# An antibody Fv against an Amycolatopsis DUF2087 protein

A lone histidine sits among the charged side chains of a mostly helical site on the target, a DUF2087 domain-containing protein from Amycolatopsis. All structures and binding effects here are predicted by computation, not measured.

Target sequence: MASPEALVSALADPERLMLFARICTSPDGLPIAEDRHTAKLAMRLVSAGIVTVDGDRYRAVPQAFRDSLAKPANDPLEALFSRGRLTAIPRPGKLRQALLVKLAEQFEPGRVYTEPEVRAKLAAIYEDHAALRRYLVDAGLLQRSNDGRAYGRPAEARSGLETDGRRTHV

Starting antibody: VH: QVQLQQSGAELMKPGASVKISCKATGYTFIDYDIEWVKQRPGHGLEWIGEIDPENGNTNYNEKFKGKATFTADTSSNTAYMQLSSLTSEDSAVYYCARNGGSEYVPLKYWGQGTSVTVSS VL: DIKMTQSPSSMYASLGERVTITCKASQDIGSKLSWFQQKPGKSPKTLIYRASNLVDGVPSRFSGSGSGQDYSLTISSLEYEDMGIYYCLQHSSDHSTFGSGTKLEIK

Structure prediction before any mutation:
């Protein structure tokens, strides 16, 4: 199952793109290349799911593109992103909370991060990374040390609902 | 655009080793082999061999086994050829080259060449 | 290894003349043959691949033909810029082999 980003990445080399075009325009499928160099490029297209090997031929799988669009792209959370970047922060509410939970997943539970490390992760997603950081802290999804130099993800994140019998809470 | 930029000329003594670099830009380095070619004055072109940067696999012309060693560094997109135990017969221009991909075109893109001079 | 016999080793030709250079392989190479041009002080340049296919940007006066063991490069009307050394290369086996080269000079 390939994301739209994976499909684009598979075609991001001009000669790999041209090979895909040759496969698409071969009505009976393109014969599998004898030379290993072309075969190597073709296998990257196969690994991405847009080409399949059918006997001694490569065949395009155009349905893979439609299938990638039918995935949770209808998810309102996914709709906030374009090319892996957040387009806007939604108003306070369920959608903002879901966004913040998703962004918190970038941080490993139990690992301590410096302010520049947090900034770098969030700036890759959104221009106003300080706003994202503030919202994450305000929501309790990211904890800030008293001196503001260290950040951590709380161990009581939703994925750890199974109680270990210990009151590690503080 | 595909470019292969080779290291500069080398003046070497017999018995030494030399390492020539070939820095690749304008394409996905691990997708294509790097091939190496020798040109001595008066002797034309000789195919030395090739390396697959993705896995490090090499294929050498028998004449050059033990003489040439290929490596590739995927973090710097640079292929290398080391020539060992240099003699005057190793004085040549050495090229790196890359194939074309959508249809196989051997040695479609060439580096500018690196001159190695071995003098006693 | 597959041996490539290239002829002539050198030649003189006049502007506008039709020029033909040949390569003979020691065995059938299935049209897996390329032609290269090298001008003085420059890297080689690929002209033809798979015996007859012109690389993009190469002038249409260049053509390649042949099959099996026998291959030719033809320049239909020689120009000054065509002066240089021409090589064939077989790539049928794991180990590629160049022909010995043809030096083309204009008189």

HC and LC mark the binder's heavy and light chains, each numbered sequentially. Each trial mutates the best design so far, called the baseline.

## HC Y27N and N99D

Would you expect HC Y27N with N99D to loosen the binder's hold?

Result: No, the predicted hold is about the same, and the baseline stays.

In CDR-H1, HC position 27 only grazes target Asp13 either way. In CDR-H3, HC Asn99 rests against target His37, which the aspartate hardly reaches. HC Thr28 gains hydrogen bonds to target Asp13 while HC Tyr109 loses its bond to target Glu15, so the changes may cancel.

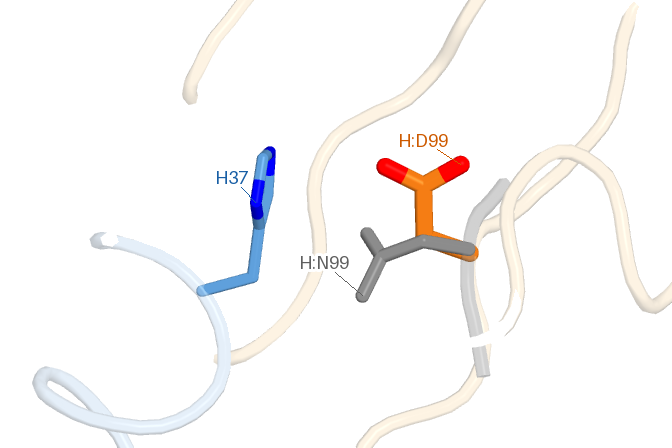
HC N99D beside target His37, with the old side chain gray, the new one orange and target residues blue. In every panel, a dashed line is a polar contact in that particular model; only those that persist from model to model count as bonds in the text.

## HC I30T and Y104S

What happens to binding with HC I30T and Y104S?

Result: Predicted binding deteriorates, and the baseline stays.

HC Ile30 lies against target Arg44 and hydrogen-bonds through its backbone to target Lys40. HC Tyr104 covers target Asp35 and His37. The variant cannot be placed reliably, but both replacements are smaller and plausibly give up packing surface.

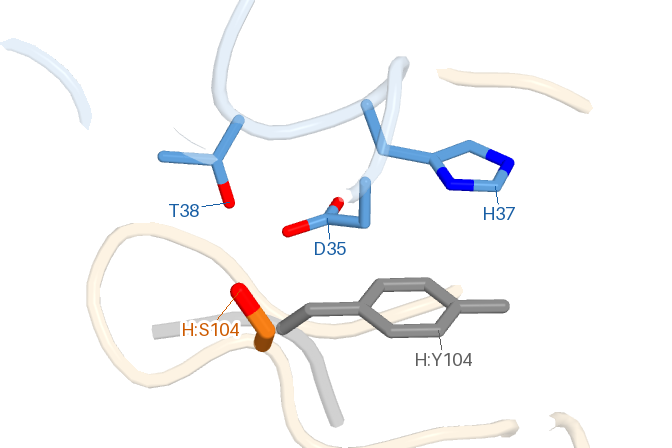
HC Y104S laid onto the baseline pose, near target Asp35, His37 and Thr38.

## HC D52K and G100V

Could HC D52K with G100V cost the binder some grip?

Result: Yes, the modelled grip loosens sharply, and both are dropped.

HC Asp52, in CDR-H2, forms a salt bridge with target Lys40, so a lysine would face its own charge. HC Gly100 skims target Glu15, and valine may crowd or stiffen the loop. Without a dependable pose, both explanations remain inferences.

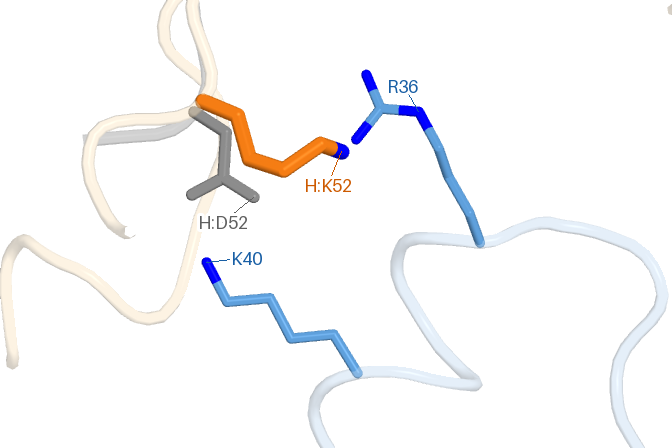
HC D52K laid onto the baseline pose, near target Arg36 and Lys40.

## HC D31Q and E103D

Where does HC D31Q with E103D land relative to the baseline?

Result: Far below it in predicted binding, so neither is kept.

HC Asp31 bridges target Arg16 and Arg44, and neutral glutamine cannot supply that charge. HC Glu103 pairs with target Arg22, and aspartate keeps the charge with less reach. The new contacts are uncertain, but losing two salt bridges at HC position 31 seems the likelier cost.

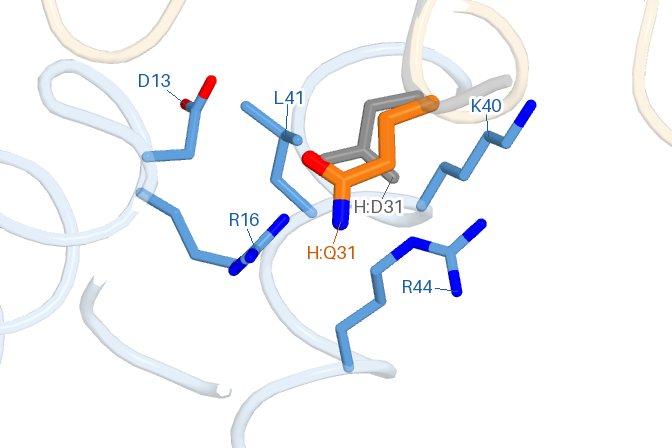
HC D31Q laid onto the baseline pose, near target Asp13, Arg16 and Arg44.

## HC N99V and Y104P

What is your best estimate for HC N99V with Y104P: stronger, weaker or preserved binding?

Result: Weaker, by this estimate, and the baseline stands.

HC Asn99 and Tyr104 both lean on target His37. Valine removes a polar amide, while proline removes the aromatic ring and constrains the backbone. No trustworthy pose emerges, though the pair probably disturbs the fit around the histidine.

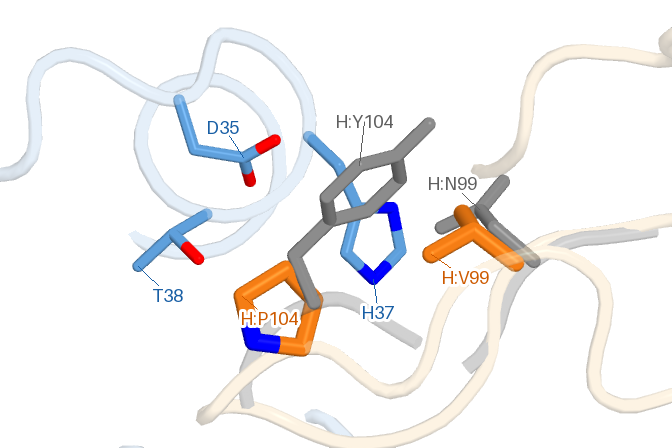
HC Y104P and N99V near target Asp35, His37 and Thr38.

## HC S102D and E103T

How would you summarise the effect of HC S102D with E103T?

Result: Enhanced predicted binding, and this becomes the baseline.

Like the serine, HC Asp102 packs against target Met18 and Leu19 and hydrogen-bonds through its backbone to target Arg22. It also touches target Glu15, despite their like charges. HC Thr103 replaces the glutamate's salt bridge to Arg22 with a hydrogen bond.

Elsewhere, HC Thr28 gains bonds to target Asp13, while HC Asp33 and Asn99 lose contact with target His37. Moving the negative charge one position may suit the loop, but these mixed contacts do not clearly explain the gain.

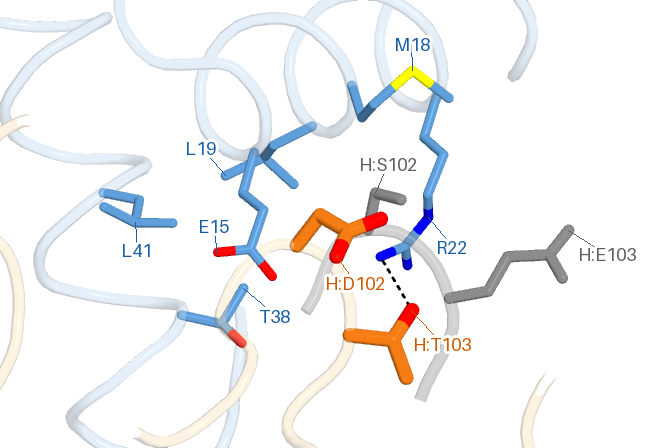
HC S102D and E103T near target Glu15, Met18, Leu19 and Arg22.

## HC G100S and K108S

Would you expect HC G100S with K108S to loosen the hold?

Result: Yes, the predicted hold loosens greatly, and both are discarded.

HC Gly100 and Lys108 only brush target Glu15. Ser100 does likewise, while Ser108 makes no lasting contact. HC Thr103 loses its bond to target Arg22, and HC Asp102 its packing against Glu15. The loop may shift without its glycine, or miss the lysine's positive charge.

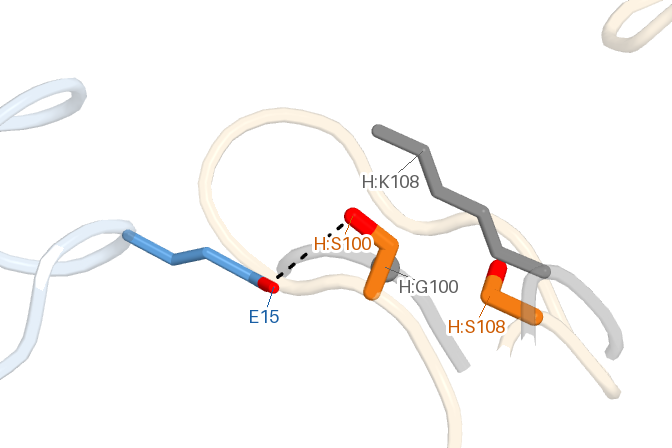
HC G100S and K108S near target Glu15.

## HC Y32K and G100S

What happens to binding with HC Y32K and G100S?

Result: Predicted binding deteriorates badly, and the baseline stays.

HC Tyr32 hydrogen-bonds to target Asp13 and packs against it, Glu15 and Leu41. Lysine would trade that ring for a charge complementary to both acids, but the variant has no reliable pose. Replacing HC Gly100 has accompanied large losses before, making it a suspect.

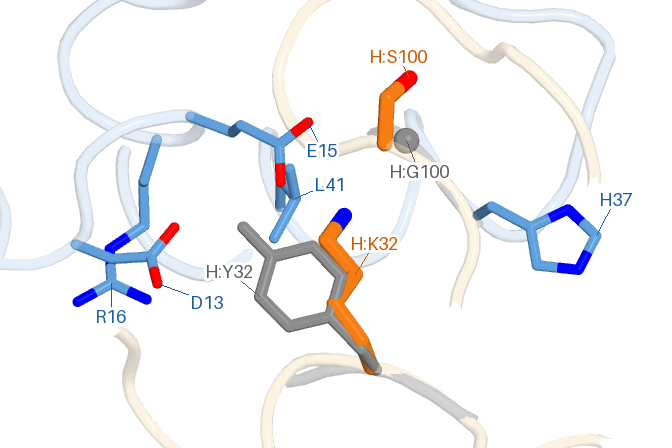
HC Y32K and G100S laid onto the baseline pose, near target Asp13, Glu15 and Leu41.

## HC Y32K and E50V

Could HC Y32K with E50V cost the binder some grip?

Result: No, the modelled grip tightens greatly, and this becomes the baseline.

HC Lys32 forms salt bridges with target Asp13 and Glu15, where tyrosine offered a hydrogen bond and packing. HC Val50 gives up the glutamate's bridge to target Arg36, but HC Asp52 takes it over. HC Asp33 gains a bridge to target Lys40 and HC Asn99 returns to target His37, while HC Thr28 leaves Asp13.

Charges appear better matched, though neither mutation is isolated. Since Y32K can be part of a large gain, HC G100S looks more responsible for the previous loss.

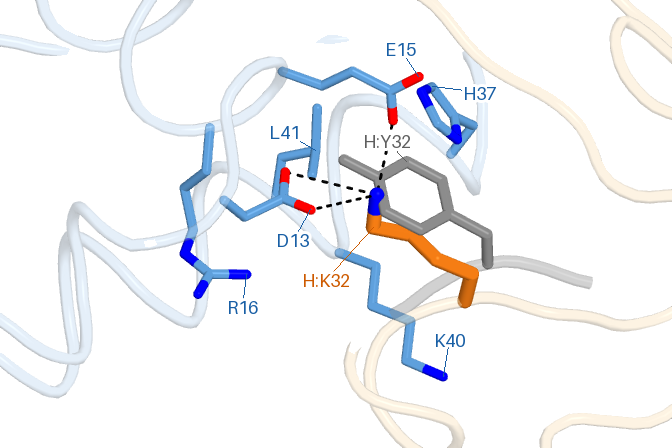
HC Y32K near target Asp13, Glu15 and Leu41.

## HC R98Y and D102E

Where does HC R98Y with D102E land relative to the baseline?

Result: Far below it in predicted binding, and neither is kept.

HC Arg98 pairs with target Glu15, a salt bridge tyrosine cannot make. In this baseline HC Asp102 bridges target Arg22, and the longer glutamate may fit poorly beside target Met18 and Leu19. The variant's pose is too uncertain to confirm either idea.

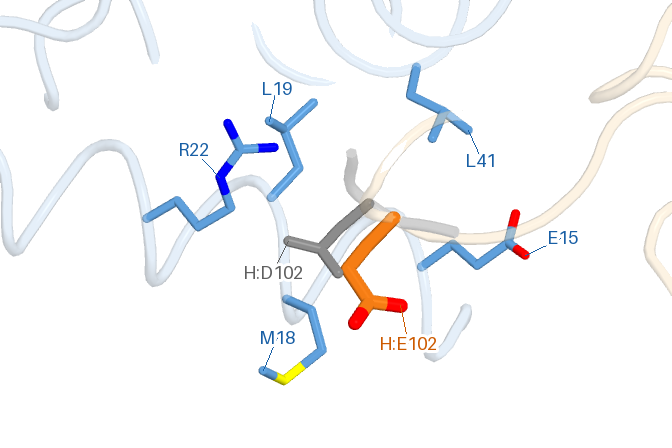
HC D102E near target Glu15, Met18, Leu19 and Arg22.

## HC G101F and LC K32Q

What is your best estimate for HC G101F with LC K32Q: stronger, weaker or preserved binding?

Result: Much weaker, by this estimate, so the baseline stands.

The backbone of HC Gly101 hydrogen-bonds to target Glu15 and His37, a close approach that probably leaves no room for phenylalanine. In CDR-L1, glutamine removes the charge that pairs LC Lys32 with target Glu34. The variant cannot be positioned with confidence.

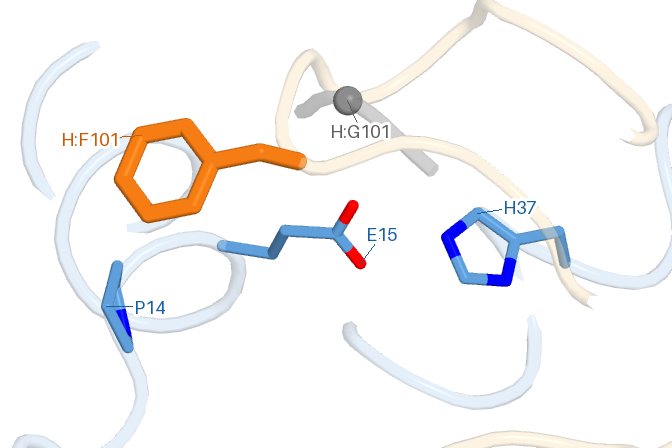
HC G101F near target Pro14, Glu15 and His37.

## HC T103E and Y104R

How would you summarise the effect of HC T103E with Y104R?

Result: Greatly reduced predicted binding, and both are dropped.

HC Thr103 rests on target Arg22. Restoring glutamate, now next to HC Asp102, may crowd two negative charges together. Arginine could in principle pair with target Asp35, but sacrifices the ring of HC Tyr104 against target His37. No credible pose shows which matters more.

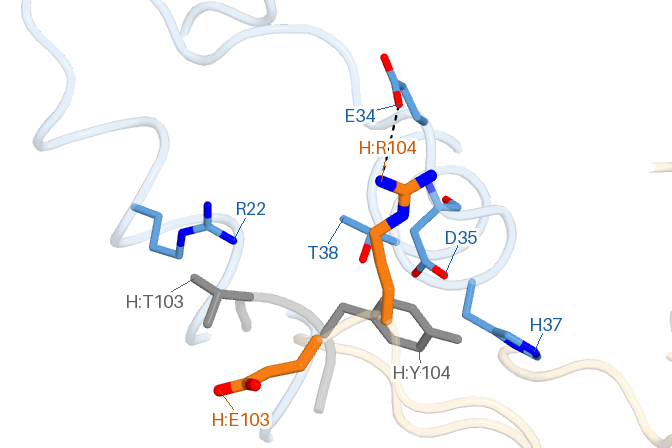
HC Y104R and T103E near target Arg22, Asp35 and His37.

## HC I30Y and G100N

Would you expect HC I30Y with G100N to loosen the hold?

Result: Yes, the predicted hold is far looser, and the baseline stays.

HC Tyr30 keeps the backbone bond to target Lys40 and adds packing against target Arg44. However, HC Asn100 lacks the glycine's backbone bond to target His37, and HC Gly101 and Asn99 also lose their contacts with it. HC Asp33 loses its bridge to Lys40. Together this suggests that the loop needs glycine to settle against the histidine.

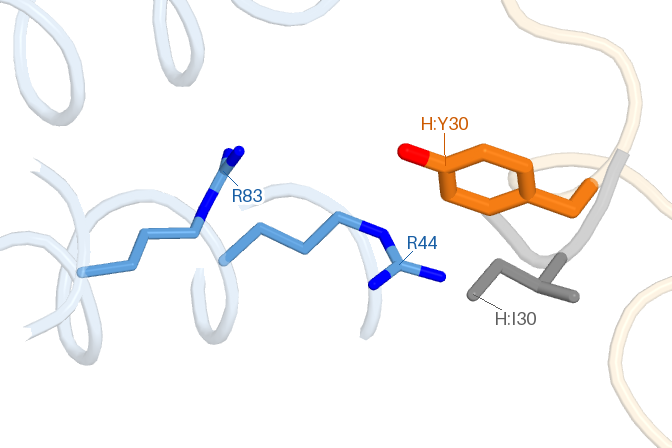
HC I30Y near target Arg44 and Arg83.

## HC D31G and E54T

What happens to binding with HC D31G and E54T?

Result: Predicted binding deteriorates steeply, and neither is kept.

Glycine erases the bridges from HC Asp31 to target Arg16 and Arg44, and HC Lys32 now sits near the like charge of Arg16. HC Glu54 only skims target Lys40, and threonine makes no lasting contact. The bridge from HC Asp52 to target Arg36 also goes. As with D31Q, losing the aspartate is the likely main cost.

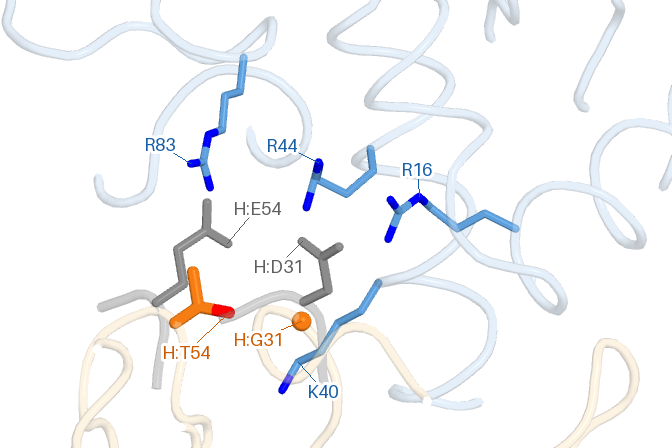
HC D31G and E54T near target Arg16, Lys40 and Arg44.

## HC I30T and K32Y

Could HC I30T with K32Y cost the binder some grip?

Result: Yes, the modelled grip loosens markedly, and the baseline stays.

HC Thr30 preserves the backbone bond to target Lys40. HC Tyr32 regains its hydrogen bond to target Asp13 and packs against target Leu41, but forfeits both of the lysine's salt bridges. The bridges from HC Asp33 to Lys40 and HC Asp52 to target Arg36 vanish too. This points to HC Lys32 supporting the wider network, although I30T may contribute to the loss.

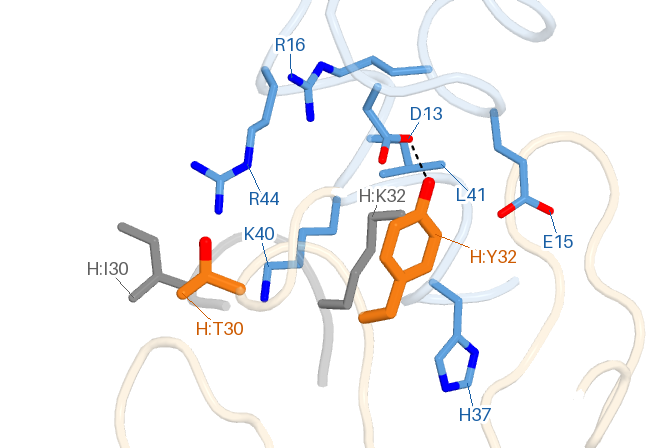
HC K32Y and I30T near target Asp13, Glu15, Lys40 and Leu41.

## What this target wants from a binder

The best design carries HC Y32K, E50V, S102D and E103T. Its interface is modelled with confidence, and its predicted binding is far better than at the start.

Final sequence: VH: QVQLQQSGAELMKPGASVKISCKATGYTFIDKDIEWVKQRPGHGLEWIGVIDPENGNTNYNEKFKGKATFTADTSSNTAYMQLSSLTSEDSAVYYCARNGGDTYVPLKYWGQGTSVTVSS VL: DIKMTQSPSSMYASLGERVTITCKASQDIGSKLSWFQQKPGKSPKTLIYRASNLVDGVPSRFSGSGSGQDYSLTISSLEYEDMGIYYCLQHSSDHSTFGSGTKLEIK

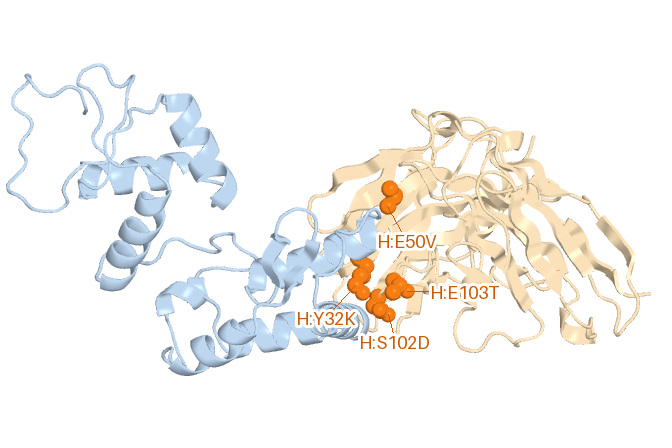
The final complex, with the target pale blue, the binder pale orange and side chains that differ from the start as orange spheres.

The predictions favor closely matched charges, although paired mutations leave individual contributions uncertain. Acidic side chains suit HC position 31, facing target Arg16 and Arg44, and HC positions 33 and 52, facing target Arg36 and Lys40. Positive ones suit the target's acids: HC Lys32 for Asp13 and Glu15, HC Arg98 for Glu15, and LC Lys32 for Glu34.

In CDR-H3, they favor glycines at HC positions 100 and 101, whose backbones bond to target His37, with HC Tyr104 packed against it. HC Asp102 followed by a small, neutral Thr103 suits target Arg22 and the neighbouring Met18 and Leu19.

They argue against adding side chains to either glycine, removing the ring of HC Tyr104, and neutralising or reversing the charges at HC positions 31, 32, 52 and 98.